# Varying a minibinder against a TetR-type protein

The target is an HTH tetR-type domain-containing protein from Actinomycetes.

Target sequence: MATKDSPEQNPRPVRTGGRVRSEDARRAVLDAAAELLEAAGYGALTIEGVARHANVAKSTVYRWWKSKGALVMDAYTHTVVTRVPEPDTGTVAGDLTSFISDLYRISAYPLRGRALRGLMAEAQLDPAFAEHFRQWVQSRRTVVTRMLIAAIDRDELPADLDLEHATDLVFGPFWYRLLVGHAPLDPDQASSHVAQLLNGLRGS

Starting binder: MSEESRKEKKRRNIRRQEGKDAFKDLEYEYSIQNSDEDDEDFEEKLEELKDAIEDGDYDTAEEIAEELERILYG

Predicted complex (target, then binder):
């Protein structure tokens, strides 16, 4: 089993901040977690199994992630970032449609959807995890706010648009359908969702 | 509203959100970096960033965000 800082395998004393080595190992762990999550689901995933799959010391993984839930949140993010390129279609309608369609596609996969619902449930019951979950959600929102900023800059949306509220409207149907299950996360509905949203934002 | 006033409102709206986004990303990345080692100086700078955004001091907010980004990403 390899450790994060195995001096015999990397003997020089390095005070570079550990950025490059940590980043490579972090990505390997996130890739492993995403693969295991997709193959066997949240319930079967363990920190030890992820560490083994990634060839990273278990102690290193525990140091970087406080819990399985935290690791799964980051692996989910990593999956979205890796498989969903940030859209740059030249219009806000194109950008949001592409983003929402891909988000729905990735999150409709049963084991990922169930895992994400489980994370939300844990956040409602555990105050410490709730704070970590809130911070994660806030960071995930910046993908959308960047698209909205670009749209405002292009004069496609009102100069004084409330970006936090608009972002709530972008993610609202996603969370509502994911958590309640009353309707599917259907990628083919993304363009209709976006058209209705933008009509409201432009007409306000 | 004049074209000049609308452009000023647009620019301010964009800069405020850019500051908020930087804070959100920095806060989260810091929270996952090393759970066993708090960095009180970094945390204090995060609060200063938040305060600058709330005060509308976007020049200061951008300077603080760039400093913290260099610490975490550079």
């Amino acid at each position: 089993m390899a450790t994060k800082d195995s001096p015999e395998q990397n003997p020089r004393p390095v005070r570079t901040g550990g950025r490059v080595r940590s980043e490579d190992a972090r990505r390997a762990v996130l890739d492993a977690a995403a693969e295991l999550l997709e193959a066997a689901g949240y319930g079967a995933l363990t920190i030890e199994g992820v560490a083994r799959h990634a060839n990273v010391a278990k102690s290193t993984v525990y140091r970087w992630w406080k819990s399985k839930g935290a690791l799964v949140m980051d692996a989910y993010t990593h999956t979205v970032v890796t498989r969903v390129p940030e859209p740059d279609t030249g219009t806000v309608a194109g950008d949001l449609t592409s983003f929402i369609s891909d988000l729905y596609r990735i999150s409709a996969y049963p084991l990922r959807g169930r895992a994400l619902r489980g994370l939300m449930a844990e956040a409602q019951l555990d105050p410490a995890f709730a704070e970590h979950f809130r911070q994660w959600v806030q960071s995930r929102r910046t993908v959308v706010t960047r698209m909205l900023i670009a749209a405002i800059d292009r004069d496609e949306l009102p100069a004084d648009l409330d970006l936090e509220h608009a972002t709530d409207l972008v993610f609202g149907p996603f969370w509502y359908r994911l958590l309640v299950g009353h309707a599917p996360l259907d990628p083919d509905q993304a363009s209709s969702h976006v058209a209705q949203l933008l009509n409201g934002l432009r007409g306000s | 509203m004049s074209e000049e006033s609308r452009k000023e409102k647009k620019r301010r709206n964009i800069r405020r959100q850019e500051g908020k986004d930087a804070f959100k990303d920095l806060e989260y990345e810091y929270s996952i970096q090393n759970s066993d080692e708090d960095d009180e100086d970094f945390e204090e700078k995060l609060e200063e960033l938040k305060d600058a955004i709330e005060d509308g001091d976007y020049d200061t907010a951008e300077e603080i965000a760039e400093e913290l980004e260099r610490i975490l990403y550079g």

All structures here were computed, and every binding outcome is a prediction drawn from them rather than a measurement.

## The middle of the first helix

In the binder's first helix, p.Tyr28Phe removed the hydroxyl from a ring resting against target Gln135, Trp136 and Ser139. The predicted verdict was much worse binding. No reliable pose emerged, and the ring's original contacts did not explain why.

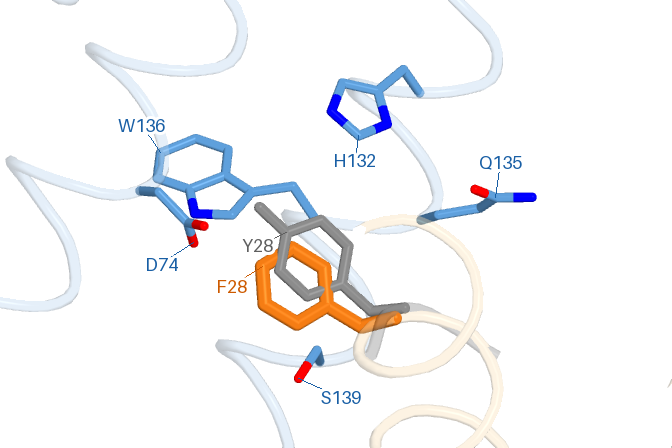
The p.Tyr28Phe variant overlaid on the earlier pose near target Gln135, Trp136 and Ser139, with the old side chain gray, the new one orange and target residues blue. In every panel, a dashed line is a polar contact in that particular model; the text goes by what most predictions agree on, which may be fewer bonds.

Binder Asp21 lay against target Thr142 and hydrogen-bonded to Thr145, close to the like-charged Glu164. Introducing p.Asp21Thr gave far looser predicted binding, with no dependable pose. Threonine branches close to the backbone, which may have suited both the helix and that hydrogen bond poorly.

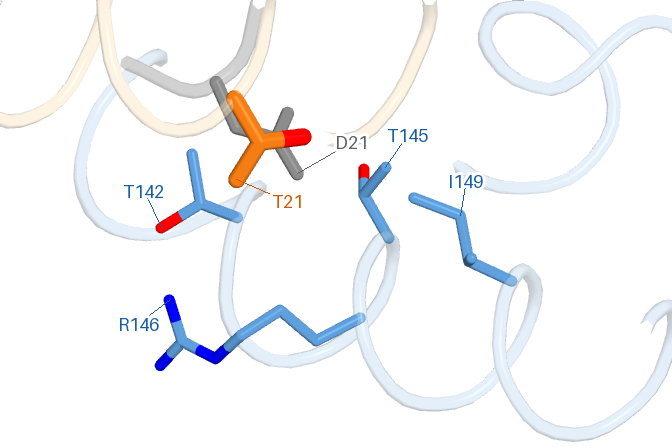
The p.Asp21Thr mutation beside target Thr142 and Thr145.

Next came p.Lys20Gln/p.Lys24Met/p.Glu27Thr/p.Tyr28Phe. Binder Lys20 grazed target Glu164, Lys24 formed a salt bridge with it, and Glu27 and Tyr28 leaned on target Gln135. Afterward, the modelled hold was far looser than the starting design's, and placement was uncertain. The Phe28 substitution had done similar damage alone, so the others could not be judged.

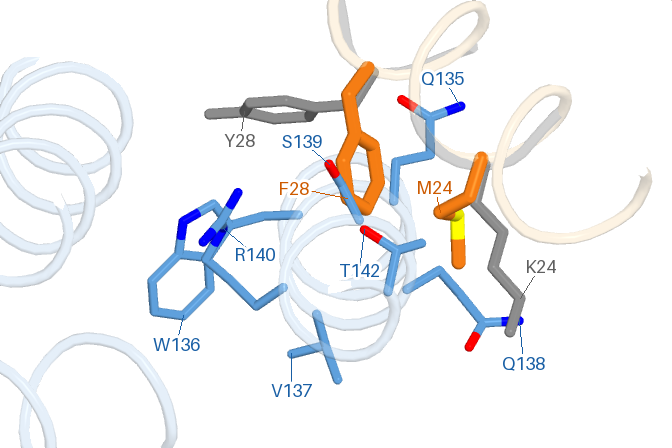
The p.Lys24Met/p.Tyr28Phe mutations overlaid on the earlier pose near target Trp136, Gln138 and Thr142.

With p.Gln17Phe/p.Asp21Tyr/p.Asn34Thr/p.Leu72Phe, aromatic rings replaced binder Gln17 and Asp21, hydrogen-bond partners of target Glu164 and Thr145. Loop residue Asn34 had brushed target Arg63 and Trp64, while Leu72, in the third helix, had a backbone hydrogen bond to target Arg19. Predicted binding weakened sharply, leaving no credible pose. The rings may have crowded a polar patch.

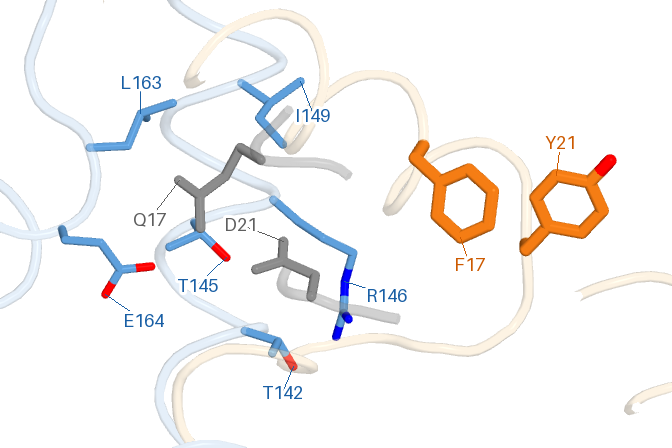
The p.Gln17Phe/p.Asp21Tyr mutations overlaid on the earlier pose near target Thr145, Ile149 and Glu164.

## Along the first helix and into the loop

The variant p.Arg6Glu/p.Ile14Leu/p.Asp21Ser/p.Leu72Ile changed binder positions 21 and 72 again, along with Arg6, salt-bridged to target Asp155, and Ile14, nestled against target Ile149, Ile152 and Asp153. The computed verdict was much worse, with no trustworthy pose. Repulsion between the new Glu6 and target Asp155 was one possible cause.

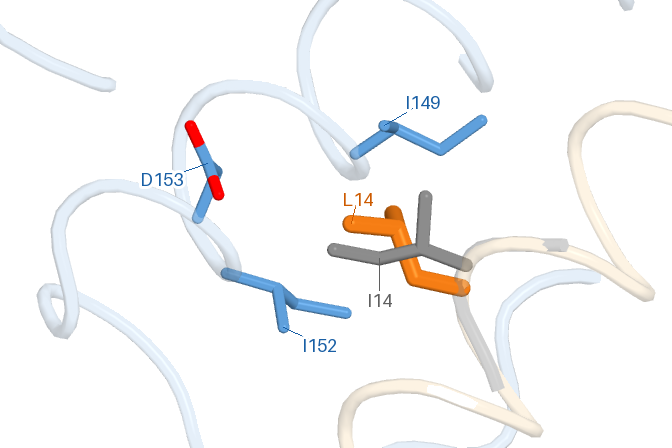
The p.Ile14Leu mutation overlaid on the earlier pose near target Ile149, Ile152 and Asp153.

On its own, p.Lys20Asp reversed the charge of a binder residue that only skimmed target Glu164. What followed was far looser predicted binding and no settled pose. A second carboxylate near that acid was probably unwelcome, however light the original contact.

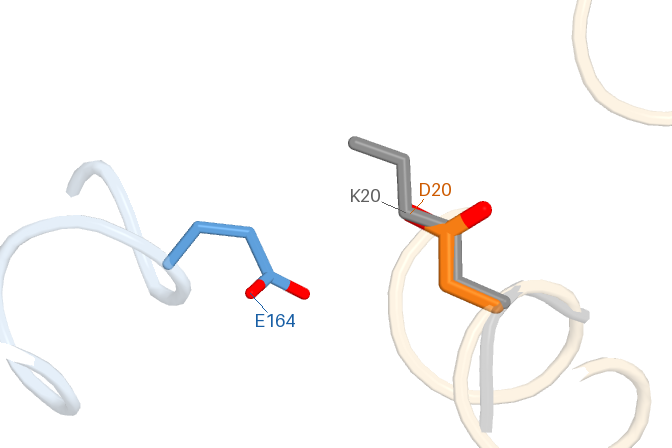
The p.Lys20Asp variant overlaid on the earlier pose near target Glu164.

In p.Asn13Pro/p.Glu18Leu/p.Tyr28Leu/p.Leu72Tyr, the binder's Tyr28 and Leu72 changed alongside Asn13, which hydrogen-bonded to the backbone of target Ala159 and Leu161, and Glu18, which grazed target Ile149. The binder was then predicted to hold much more loosely than the best design so far, and could not be placed reliably. Proline may have disrupted the helix, though losing the Tyr28 ring was also suspect.

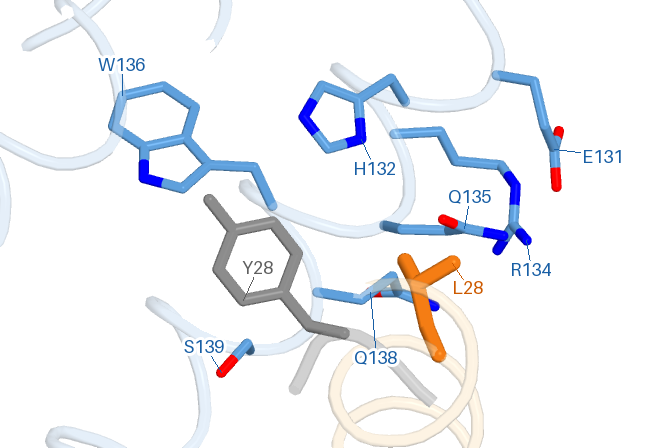
The p.Tyr28Leu mutation overlaid on the earlier pose near target Gln135, Trp136 and Ser139.

The mutation p.Lys24Tyr replaced a binder lysine that lay against target Gln138 and Thr142, paired with Glu164 and sat near the positive Arg141. With it applied, predicted binding strengthened, making this the best design so far. Tyr24 kept the packing and hydrogen-bonded to target Glu164, while binder Tyr28 gained packing and a hydrogen bond to the backbone at target Met73. A neutral ring with a polar tip likely satisfied the acid without repelling the arginine.

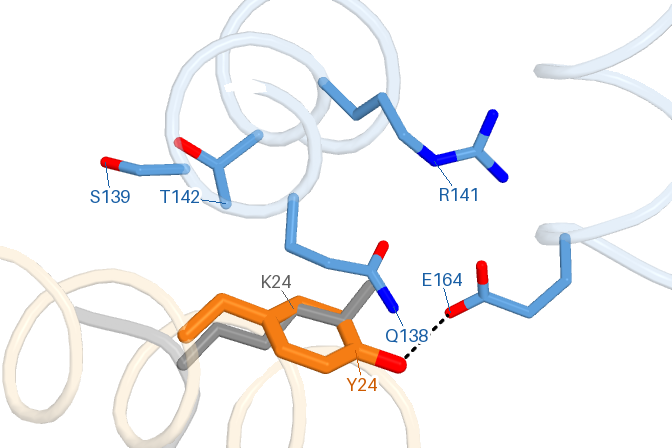
The p.Lys24Tyr mutation among target Gln138, Arg141, Thr142 and Glu164.

On this Tyr24 background, p.Gln33Gly removed a loop side chain that lightly touched target Trp64 and Lys66. The predicted verdict was steady binding, and the mutation was not kept. Gly33 still brushed target Trp64, although binder Tyr28 lost a hydrogen bond to the backbone of target Asp74. The glutamine apparently contributed little.

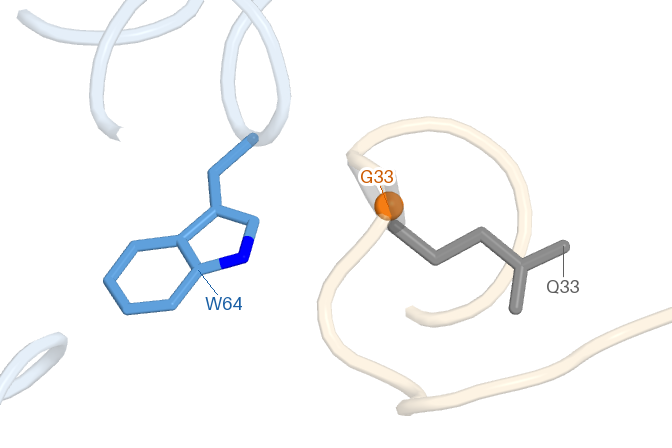
The p.Gln33Gly mutation beside target Trp64.

The variant p.Ile14Asn/p.Asp21Tyr/p.Tyr30Asp/p.Ser31Glu altered the binder residues facing target Ile149 and Thr145, plus Tyr30, which grazed target Lys66, and Ser31, which hydrogen-bonded to target Gln135. Introducing it loosened predicted binding greatly and left the pose unresolved. Polar Asn14 plausibly matched the target's isoleucines badly, but it was not tested alone.

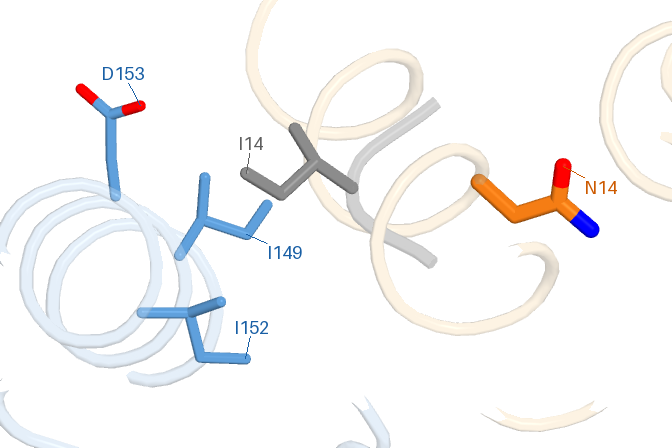
The p.Ile14Asn mutation overlaid on the earlier pose near target Ile149, Ile152 and Asp153.

Then came p.Lys10Val/p.Asp21His/p.Glu27Thr/p.Asp36Tyr. Binder Lys10 had lain along target Ile152, hydrogen-bonded to the Asp153 backbone and paired with Asp155. Binder Asp21 bonded to target Thr145, Glu27 now paired with target Arg134, and loop residue Asp36 skimmed target Arg63. The modelled hold became far looser than that of the best design so far, with no convincing pose. Valine could not supply lysine's reach or charge, which may have contributed.

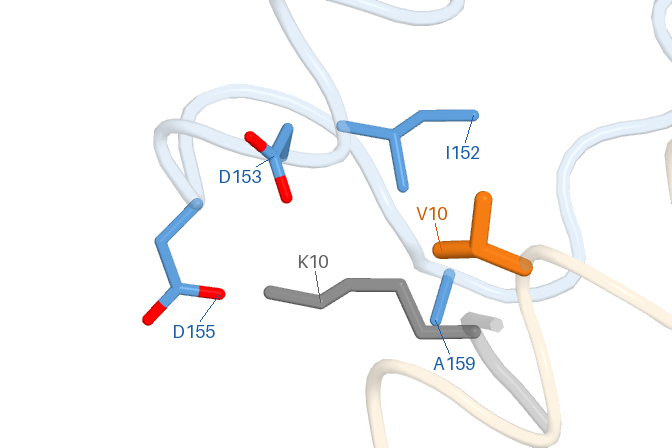
The p.Lys10Val mutation near target Ile152, Asp153 and Asp155.

## The end of the first helix and its neighbors

In p.Glu18Asp/p.Tyr24Lys/p.Glu27Lys/p.Asn34His, the replaced binder residues had respectively met target Ile149, Glu164, Arg134 and Trp64, the last through packing and a backbone-to-backbone hydrogen bond. Once applied, the mutations sharply weakened predicted binding, and no clear pose remained. Besides undoing the Tyr24 gain, they put two lysines near target Arg141 and Arg134, probably inviting repulsion.

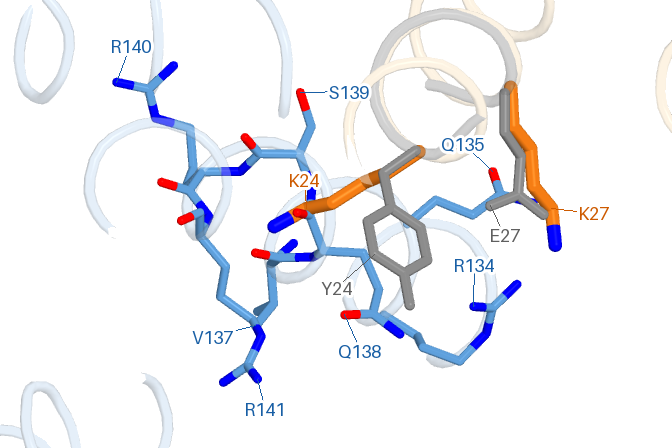
The p.Tyr24Lys/p.Glu27Lys mutations overlaid on the earlier pose near target Arg134, Gln138 and Arg141.

The mutation p.Tyr28Phe returned on the Tyr24 background, where binder Tyr28 also hydrogen-bonded to the backbone of target Met73 and Asp74. The computed verdict was worse binding. Phe28 still packed against target Met73, Gln135, Trp136 and Ser139 but made neither bond. The hydroxyl therefore seemed useful, although these bonds did not explain the larger loss on the starting background.

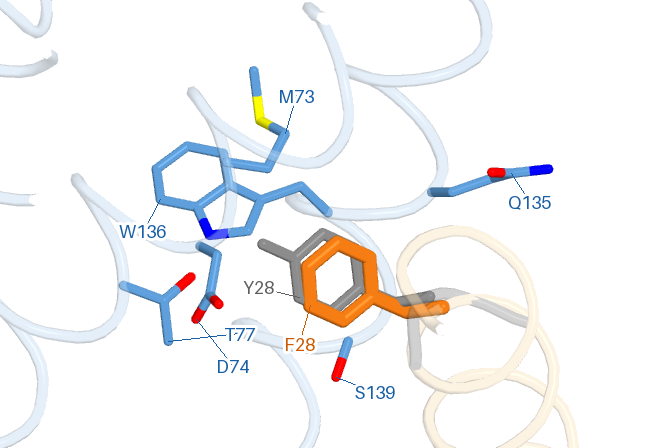
The p.Tyr28Phe mutation among target Met73, Asp74, Gln135 and Trp136.

The variant p.Asp21Asn/p.Glu27Gln/p.Asn34Ala/p.Glu69Trp neutralized the binder acids facing target Thr145 and Arg134, shortened the loop residue against target Arg63 and Trp64, and changed a third-helix residue with no lasting target contact. Introducing it gave tighter predicted binding, and all four mutations joined the best design so far.

Asn21, shaped much like aspartate, preserved the contacts with target Thr142 and Thr145. Gln27 gave up the salt bridge but stayed against target Gln135, and Trp69 made no stable contact. Ala34 kept its predecessor's contacts and added target Trp65, while binder Tyr30 gained a backbone hydrogen bond to target Lys66. The loop may have settled closer, but no single mutation could be credited.

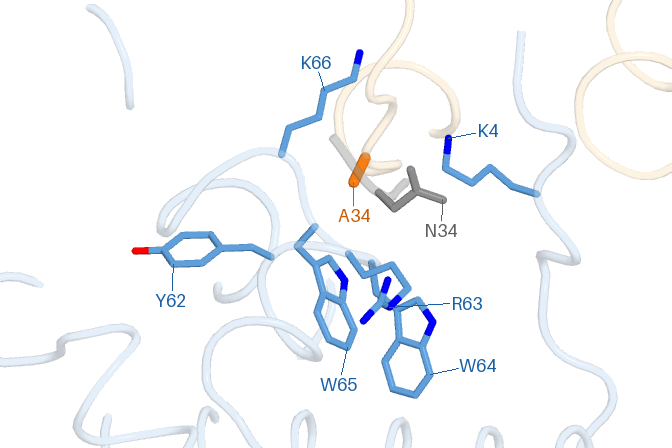
The p.Asn34Ala mutation beside target Arg63, Trp64 and Trp65.

Binder Asp25, in the first helix, hydrogen-bonded to target Ser139 and Thr142 and formed a salt bridge with Arg146. After p.Asp25Ile, the modelled hold was far looser than that of the best design so far. The pose shifted, Ile25 found no lasting partner, and the binder lost contacts with target Arg63, Lys66 and Ala70. The carboxylate had probably anchored the helix through bonds a hydrocarbon could not make.

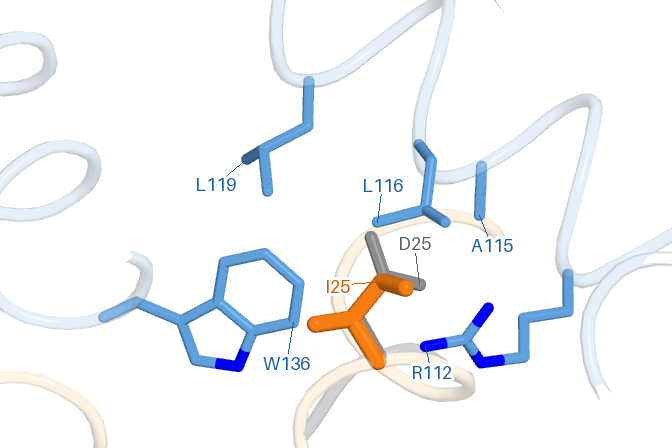
The p.Asp25Ile mutation, with the old binder overlaid on the new pose, near target Arg112, Leu116 and Trp136.

The mutation p.Tyr30Asp changed a binder residue whose backbone hydrogen-bonded to target Lys66. With it applied, predicted binding weakened greatly. Asp30 kept that bond, so the contacts did not explain the loss. Aspartate may have destabilized the end of the helix.

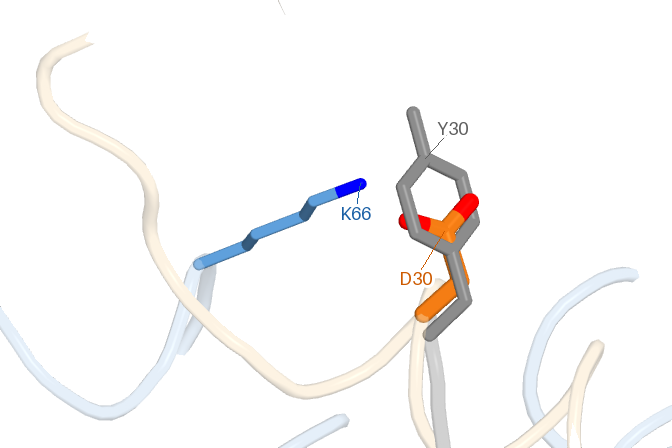
The p.Tyr30Asp mutation beside target Lys66.

In p.Asn13Phe/p.Tyr24Leu/p.Ile32Leu/p.Ala34Leu, binder Asn13 had bonded to the target's 159–161 backbone and Tyr24 to target Glu164. Binder Ile32 had rested on target Ala70 and Asp74, and Ala34 on target residues 63–65. The predicted verdict was much worse, and the pose moved. Phe13 packed against target Ile152 and Leu163, but positions 13 and 24 lost their hydrogen bonds, as did binder Gln17. Leu32 lost target Ala70, and Leu34 traded target Arg63 and Trp65 for Lys66. New hydrophobic contacts apparently could not replace the polar ones.

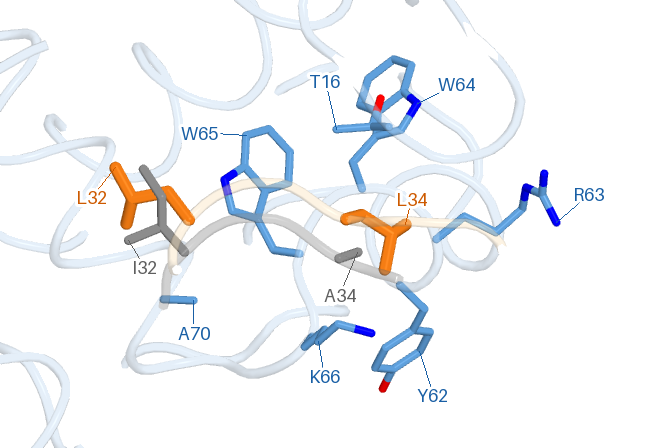
The p.Ile32Leu/p.Ala34Leu mutations near target Trp64, Lys66 and Ala70.

## What this target wants from a binder

The best design overall carried p.Asp21Asn/p.Lys24Tyr/p.Glu27Gln/p.Asn34Ala/p.Glu69Trp. It had a confidently modelled interface and was predicted to bind far better than the start.

Final binder: MSEESRKEKKRRNIRRQEGKNAFYDLQYEYSIQASDEDDEDFEEKLEELKDAIEDGDYDTAEEIAEELWRILYG

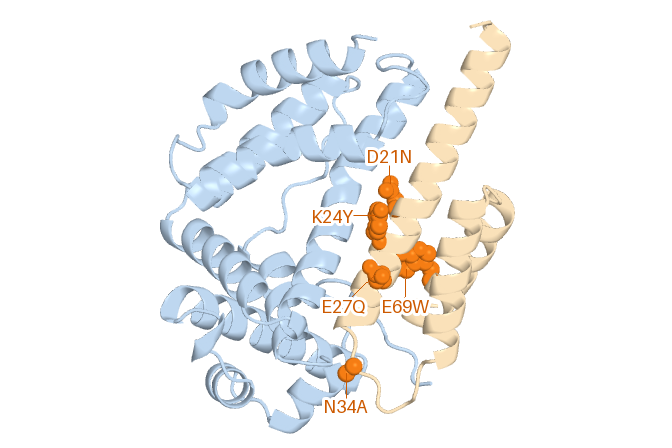
The final complex, with the target pale blue, the binder pale orange and side chains that differ from the start as orange spheres.

The predictions favored an interface carried by the binder's first helix and the following loop. Single mutations gave the clearest support to tyrosine at binder position 24, bridging target Gln138, Thr142 and Glu164; aspartate at 25, facing target Ser139, Thr142 and Arg146; and tyrosine at 28, against target Gln135 and Trp136. Tyr30 was also preferred over aspartate, for unclear reasons.

With less direct evidence, they favored positive side chains at binder positions 6 and 10 near target Asp155, hydrogen-bonding amides at 13 and 17, and isoleucines at 14 and 32. Binder position 21 accepted aspartate or asparagine, 27 accepted glutamine, and a small alanine at 34 fitted against target Trp64 and Trp65.

The predictions argued against an acid at binder position 20, threonine at 21, removing the Tyr28 hydroxyl, and trading the interface's polar anchors for purely hydrophobic side chains.